Engineer: The target is CCA tRNA nucleotidyltransferase, mitochondrial, from fungi; the chain shown may be one domain of it.
Target sequence: MSNISPTLTLNNTETKITDLLKQYTNYYNSSPNTKQPIVLRITGGWVRDKLLGHECHDIDIGIDHLSGVDFAEGLKEYVEKSGNTEALKGSIYKIEKNPDKSKHLETCTTKIYGFDIDFVNLRSESYTEESRIPSIEVGTPEEDALRRDATLNALFYNLSTMEVEDLTGRGLQDLKEGILRTPLEPKKTFLDDPLRCLRLIRFASNYNFKIEENTKKIILYTVFN
Starting minibinder: NEELYKKIKKYRKELKELFEEGDEEEFQKVLVKLIKVRAKAYGKDPDEDVEDDAKISTKYLMQ

Here is the predicted structure of the unmutated complex.
Amino acid sequence: MSNISPTLTLNNTETKITDLLKQYTNYYNSSPNTKQPIVLRITGGWVRDKLLGHECHDIDIGIDHLSGVDFAEGLKEYVEKSGNTEALKGSIYKIEKNPDKSKHLETCTTKIYGFDIDFVNLRSESYTEESRIPSIEVGTPEEDALRRDATLNALFYNLSTMEVEDLTGRGLQDLKEGILRTPLEPKKTFLDDPLRCLRLIRFASNYNFKIEENTKKIILYTVFN
Amino acid sequence: NEELYKKIKKYRKELKELFEEGDEEEFQKVLVKLIKVRAKAYGKDPDEDVEDDAKISTKYLMQ
């Protein structure tokens, strides 16, 4: 029923980080060499924690249309040319490789104004009947949200609009109610990756959230059957 | 790997019996084993926090 996205308050460091990221993104999107404009989104638990009034120093940036490594290298060049050496002081670029994945799915971890920032493409997951290990591909924001463990962990903060995005359609309400619910059918979620049910229980314990009743029934089934 | 799937089936049956008996301590021990075997069967390394995860899950599931 509500049509109003919640407003997030950024601390001083978060403001510096997001201002820099938006500045570079505008520069990148305005270049004649850029074929597809990009949009940056803060993903993961940061949005949830900010809405709960907690500080979170883990910032994951999901990127459409450009790999996290390519974005991070371009950002480094941009900052060096502008003379803003304080932004990347102490930065160490760490690339996490996925052995059976394309280079475009690799992540880059660095420091920006002292915070650890992960850059990664938005992703989709798919499974076949013959494989219990997902095939991971570049995905839309909607696809990425649906692969997350819980709707309240699938909230994004769009750095172009500066608005919260609730692409599962349930994340904001579930967060308000303290309910952990899988974005997709719980049977599919847990059959594809049974370890997800254990992570969901850990989230429930750590945040004192309740697992949605149908999801809870499927967790019990998954453990015993 | 066929041996891993046989262990999974065995441990799930044991967990069901221990759940019905209310034996929380043994349930937790078998759950650690199941988590490790499931991780290997799915081509993943188990987390370093396996014992803590099993403790939290045991309390949740048996209440």
All the structures here, and every gain or loss in binding, are computed; none has been measured. The first mutant carries R12D, on helix 1, and D52W, on helix 3. How does it compare with the start?

Analyst: It ranks lower, so the start remains the current lead. R12D swaps a positive side chain for a negative one, and D52W swaps a small acid for a large aromatic. The model isn't sure how either version sits on the target, so no contact can explain the drop, and the two substitutions can't be separated.

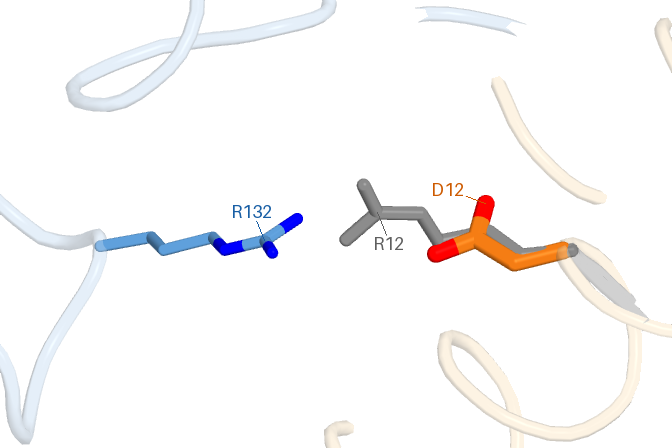
R12D, with the old binder laid onto the new pose: old side chain gray, new one orange, target R132 blue. In every panel, a dashed line is a polar contact in that particular model; a bond that most other predictions lack is treated as absent in the text.

Engineer: Next, F27T + A41K + L61Y. The first two are on helix 2, the third on helix 3.

Analyst: This mutant ranks level with the start and isn't carried forward. F27T gives up an aromatic ring for a small polar group, A41K adds a long charged chain, and L61Y trades an aliphatic side chain for an aromatic one. With no reliable placement before or after, the model offers no reason for the tie.

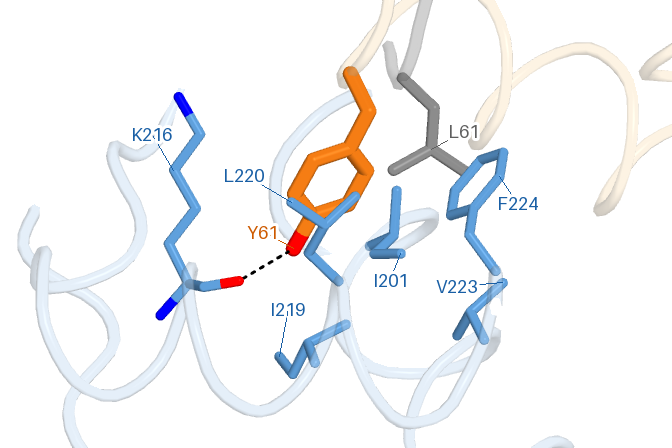
L61Y, drawn with target residues I201, K216, I219, L220, V223 and F224.

Engineer: What about R12W + L15M on helix 1, A39M on helix 2 and L61F on helix 3?

Analyst: No real change in predicted binding, so the start stays in place. All four new side chains are nonpolar or aromatic, and R12W also removes a positive charge. Extra greasy surface alone doesn't lead the model to a firm pose, and nothing at the interface can be read from this one.

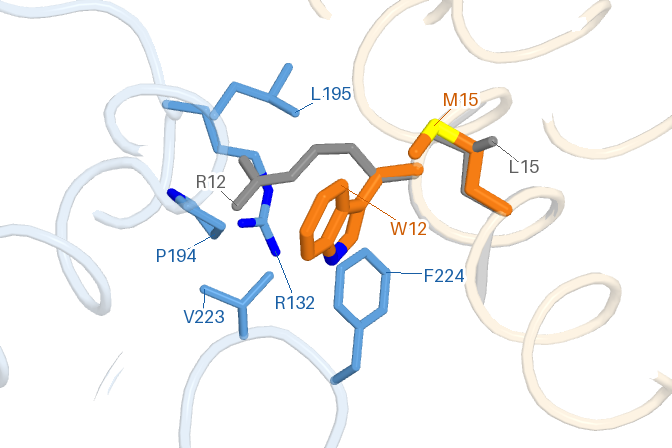
R12W and L15M, with the old binder laid onto the new pose, near target R132, P194, L195, V223 and F224.

Engineer: The next mutant has K44L, in the loop before helix 3, and D53L, on helix 3 itself.

Analyst: It is more likely to bind, by the model, and becomes the current lead. Neither original residue had a dependable contact. Now the binder's L53 packs against the target's L198 and R202, while L44 makes only a faint contact with R199. A plausible reason is that leucine suits the nonpolar L198 better than a charged aspartate does, though K44L came along too.

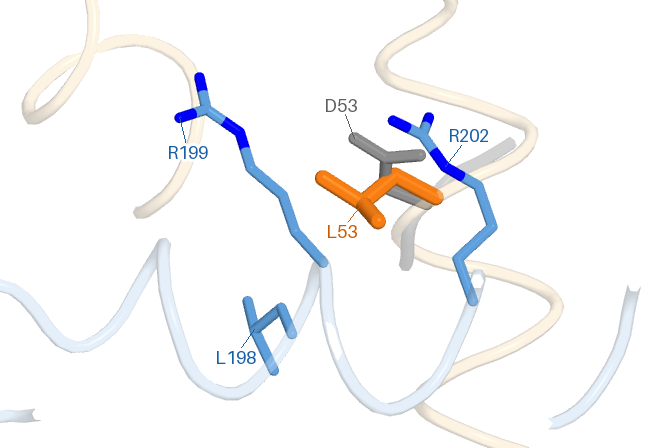
D53L, drawn with target residues L198, R199 and R202.

Engineer: On that lead, try L15A on helix 1, Y42F on helix 2, and S57K + Y60F on helix 3.

Analyst: This one ranks far lower, and the current lead stands. There, L15 packs against the target's F224, Y42 against R132 and I133, and Y60 against I201, I211 and K216, while S57 lightly meets L198 and I201. The mutant has no trustworthy pose, so all of those contacts are gone. Cutting L15 down to alanine probably costs nonpolar contact with F224, but four substitutions share the blame.

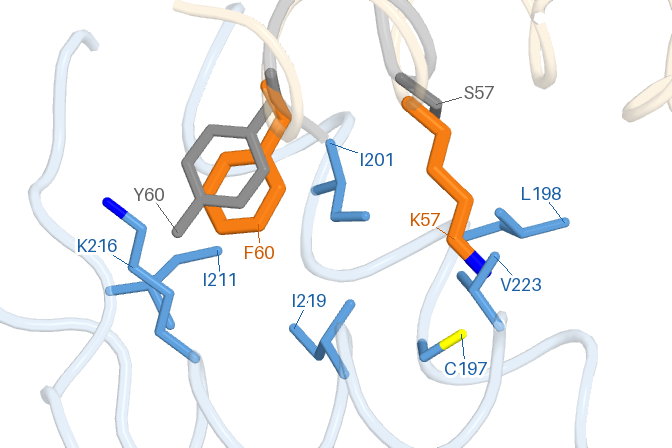
Y60F and S57K, drawn with target residues C197, L198, I201, I211, K216, I219 and V223.

Engineer: Now three methionines: L15M on helix 1, E48M in the loop and L53M on helix 3.

Analyst: By the model, it is less likely to bind than the current lead, which stays. The lead has L15 against the target's F224, L53 against L198 and R202, and a salt bridge from E48 to R199 and R202. None of these can be placed with confidence in the mutant. Methionine has no charge to pair with those arginines, which may contribute, but the result doesn't isolate E48M.

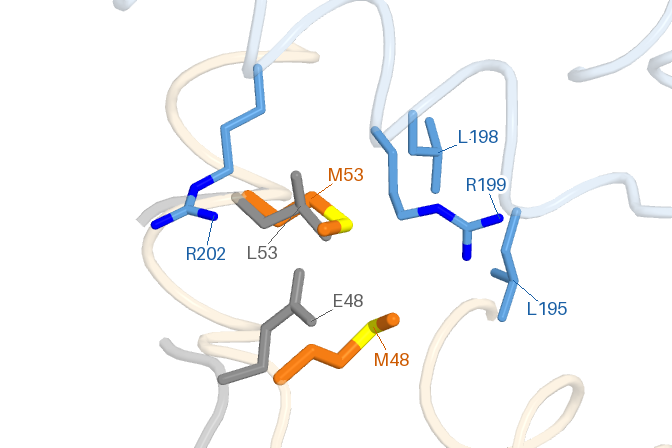
L53M and E48M, drawn with target residues L195, L198, R199 and R202.

Engineer: How does A41I + L53E do, one on helix 2 and one on helix 3?

Analyst: Much worse: it ranks far below the current lead and is dropped. In the lead, A41 lightly touches the target's I133, and L53 packs against L198 and R202. The model loses its firm pose for the mutant. Glutamate could in principle pair with R202, but its charge is a poor match for L198, a likely part of the problem. A41I may matter as well.

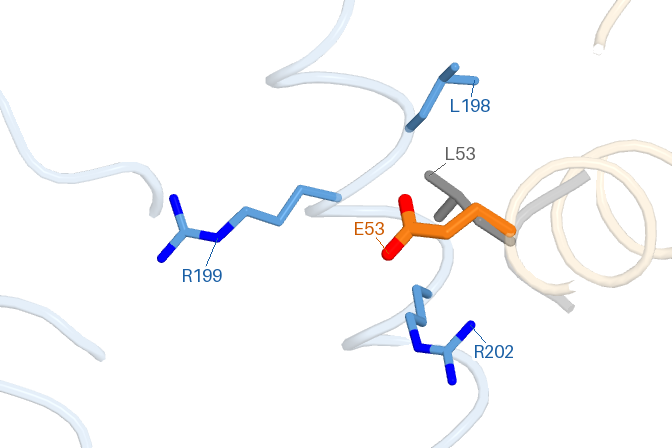
L53E, drawn with target residues L198, R199 and R202.

Engineer: And Y5L on helix 1 with T58V on helix 3?

Analyst: It ranks far higher and is the new current lead. The local contacts don't explain why. Y5 packed against the target's R132, while L5 has no steady partner, and position 58 has none either way. The changes lie elsewhere: L15 now reaches V223, F19 reaches L220 and L34 reaches P194, while Y60 loses K216 and L61 loses V223. The gain belongs to the pair.

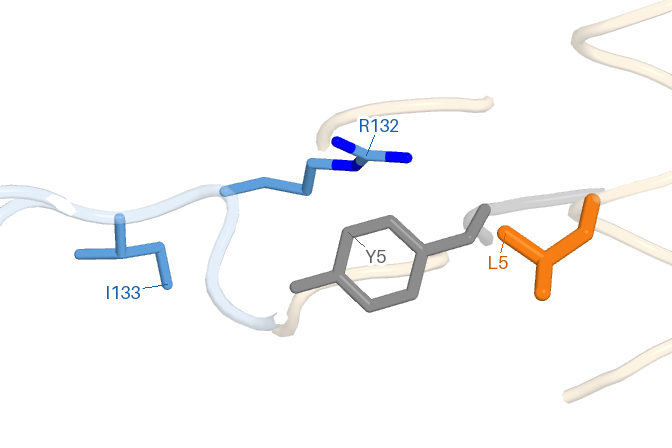
Y5L, drawn with target residues R132 and I133.

Engineer: From there, L15Y on helix 1 and Y42E on helix 2.

Analyst: The predicted ranking falls a long way, so the lead is unchanged. Y15 actually gains contacts, with a hydrogen bond to the backbone of the target's L220 and packing on L220, F224 and N225, though it gives up V223. E42 loses Y42's hydrogen bond and packing with R132 and rests on L195 instead. The whole pose shifts, and R12 loses its hydrogen bond to the backbone of T222. Tyrosine's extra bulk may force that shift, though Y42E could also be responsible.

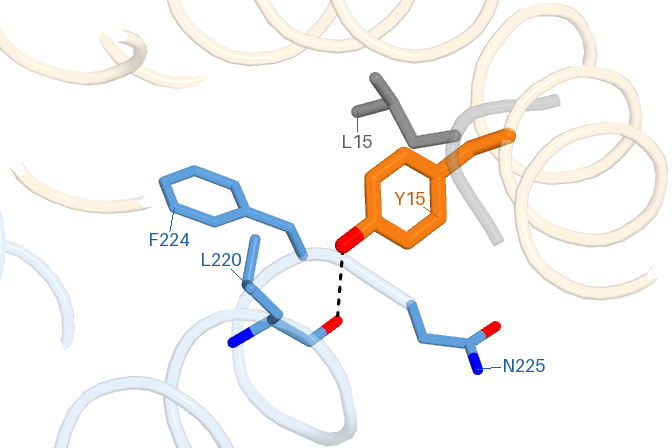
L15Y, with the old binder laid onto the new pose, near target L220, F224 and N225.

Engineer: R12Q + Y42R next, on helices 1 and 2.

Analyst: Again far less likely to bind, by the model; the lead holds. R12 had hydrogen bonds to the backbone of the target's T222 and V223. Q12 loses those but still packs on F224 and N225. R42 swaps Y42's contacts with the R132 side chain for hydrogen bonds to the backbone of R132 and D192. Elsewhere, binder R38 loses its salt bridge to D193, and L34 loses P194. These losses fit a weaker interface, but they don't show which substitution matters or why the drop is so large.

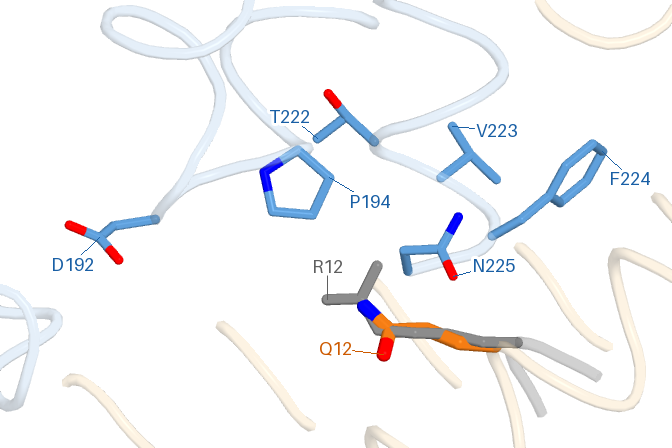
R12Q, drawn with target residues D192, P194, T222, V223, F224 and N225.

Engineer: Then I35F + Y42K on helix 2, with D45P in the loop.

Analyst: This mutant ranks higher and takes over as the current lead. I35 packed on the target's L195 and L198; F35 keeps both and adds P194. K42 trades Y42's contacts with R132 for a hydrogen bond to the backbone of L191 and packing on D192. P45 touches nothing steadily. The pose shifts too, so L15 loses V223 and F19 loses L220. Phenylalanine's larger nonpolar surface probably helps on this greasy patch, but the three substitutions were not separated.

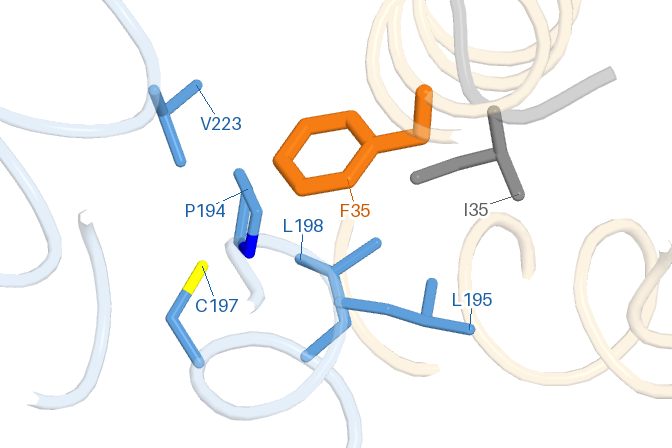
I35F, drawn with target residues P194, L195, C197, L198 and V223.

Engineer: Four at once now: L5E + K16R on helix 1 and E25D + R38L on helix 2.

Analyst: Another rise in the predicted ranking, and another new lead. R16 still packs on the target's F224, as K16 did, and adds a hydrogen bond to that residue's backbone. L38 keeps R38's packing on P194 but gives up a hydrogen bond to the backbone of T222. Positions 5 and 25 have no steady contact before or after. D52 also loses a salt bridge to R202. The new bond from R16 may help, but the gain can't be assigned to one change.

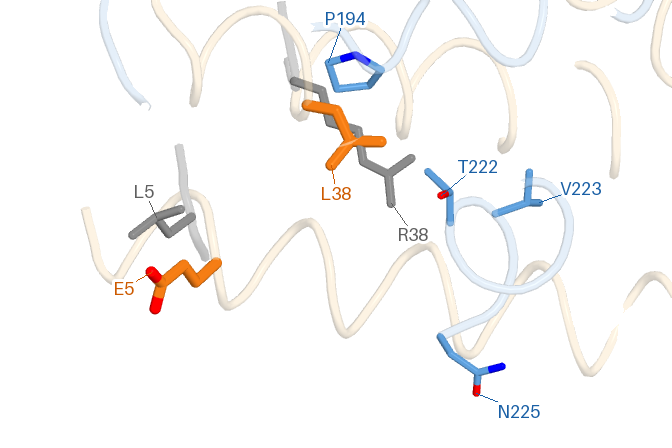
R38L and L5E, drawn with target residues P194, T222, V223 and N225.

Engineer: Does L38M + K42R, both on helix 2, move it?

Analyst: Hardly: the mutant ranks about level, so the current lead stays. M38 keeps L38's packing on the target's P194 and adds T222. R42 keeps K42's hydrogen bond to the backbone of L191 and its packing there, but loses P194. Methionine is still nonpolar and arginine still positive, which probably explains why so little changes.

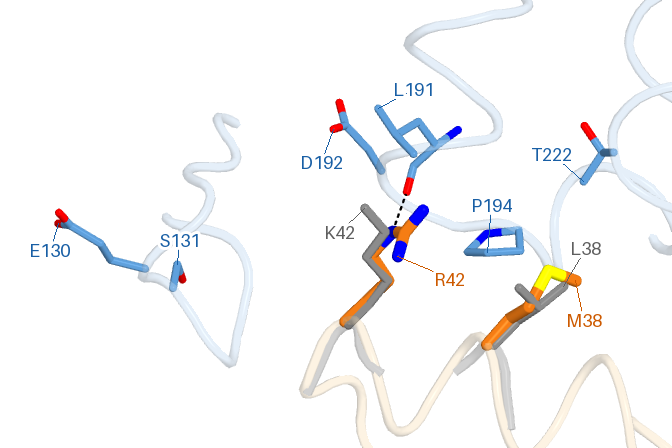
K42R and L38M, drawn with target residues E130, S131, L191, D192, P194 and T222.

Engineer: F19K on helix 1 and A41L on helix 2?

Analyst: It is about as likely to bind as the lead, by the model, and isn't adopted. K19 still packs on the target's F224, as F19 did, perhaps because the carbon chain of lysine can cover a ring even though its end is charged. Position 41 has no steady contact with either residue.

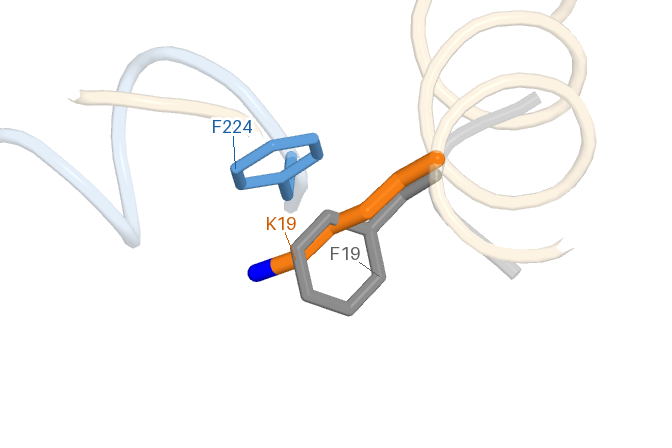
F19K, drawn with target residue F224.

Engineer: R12Q comes back, this time with Q28E on helix 2.

Analyst: The two designs rank alike, and the lead is kept. Unlike in the earlier pose, Q12 now retains the hydrogen bond to the backbone of the target's T222, along with packing on F224 and N225. Glutamine is polar enough to do that without arginine's charge, a likely reason for the tie. Position 28 has no steady contact in either design.

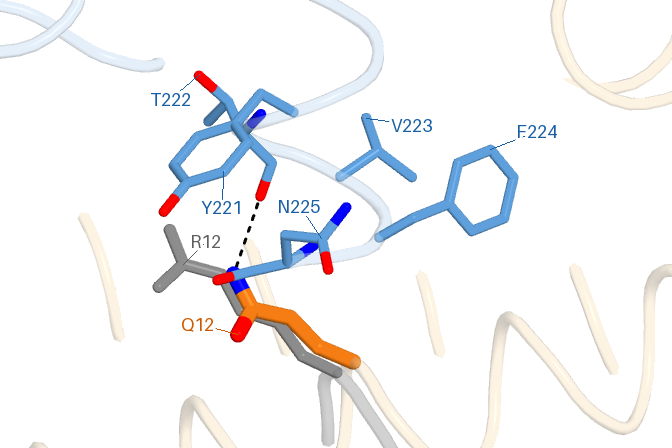
R12Q, drawn with target residues Y221, T222, V223, F224 and N225.

Engineer: What if F19K and K42R are joined by A39R, also on helix 2?

Analyst: Still no clear difference, and the lead remains. R39 gains a salt bridge to the target's D193 and packs on L195, where A39 had no steady contact. K19 stays on F224, and R42 keeps all of K42's contacts with L191 and P194. The new charge pairing makes chemical sense, yet the model predicts no benefit overall, and the contacts don't say why.

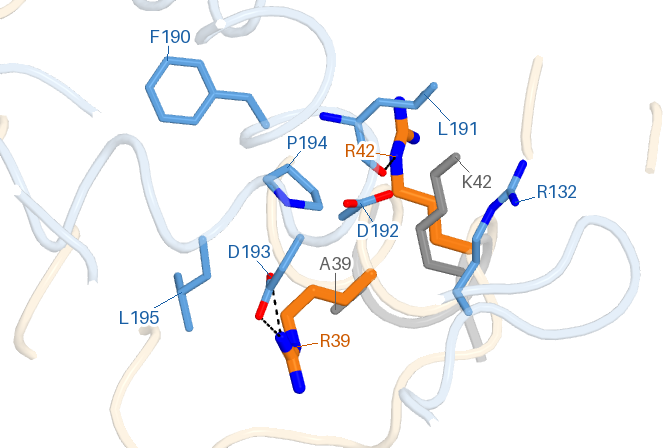
K42R and A39R, drawn with target residues R132, F190, L191, D192, D193, P194 and L195.

Engineer: And R12Q + K42R together?

Analyst: Level once more, so the substitutions are not carried forward. Q12 keeps R12's contacts with the target's T222, F224 and N225. R42 keeps K42's contacts with L191 and P194 and adds packing on R132. Each replacement does much the same job as the original, which probably accounts for the tie.

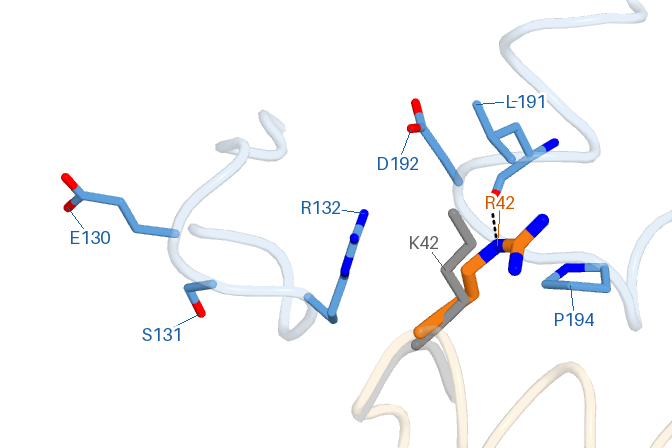
K42R, drawn with target residues E130, S131, R132, L191, D192 and P194.

Engineer: Which design finishes on top?

Analyst: The mutant that brought in L5E + K16R + E25D + R38L, on top of the earlier gains. It ranks far above the start, with a confident predicted interface.
Final design: NEELEKKIKKYRKELRELFEEGDEDEFQKVLVKLFKVLAKAKGLPPDEDVEDLAKISVKYLMQ

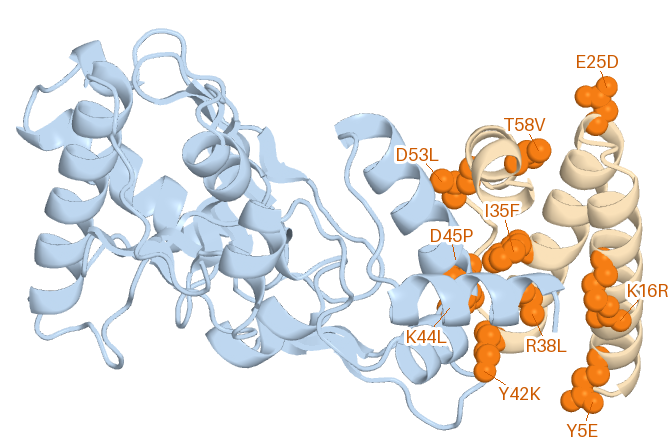
The whole final complex, target pale blue and binder pale orange, with side chains that differ from the start as orange spheres.

Engineer: So what does this target want from a binder?

Analyst: The predictions favor a mostly nonpolar face with a few polar side chains at its edges. On helix 2, F35 covers the target's P194, L195, C197, L198 and V223, so a large aromatic looks well suited there, and L38 or M38 serves beside P194. On helix 3, L53 meets L198, R199 and R202. Aspartate, glutamate and methionine at 53 all appear in lower-ranked designs, though always with other changes. Y60 and L61 extend the nonpolar contact around I201.

On helix 1, L15 faces F224. Once there was a confident pose, the mutants with alanine, methionine or tyrosine there all ranked lower, again in company, so leucine is the cautious choice. Position 19 tolerates phenylalanine or lysine.

The polar positions reach for the target's backbone: R16 at F224, R12 or Q12 at T222, and K42 or R42 at L191. Context matters, since R12Q + Y42R did badly in an earlier pose, while both glutamine and arginine hold level in the final one.

What to avoid, on this evidence, is charge at 53 and either trimming or enlarging 15. Adding a contact is no guarantee either: L15Y and A39R both gained some without ranking higher. The changes at 5, 25, 45 and 58 came with improvements but touch nothing steadily, so their share of the credit remains open.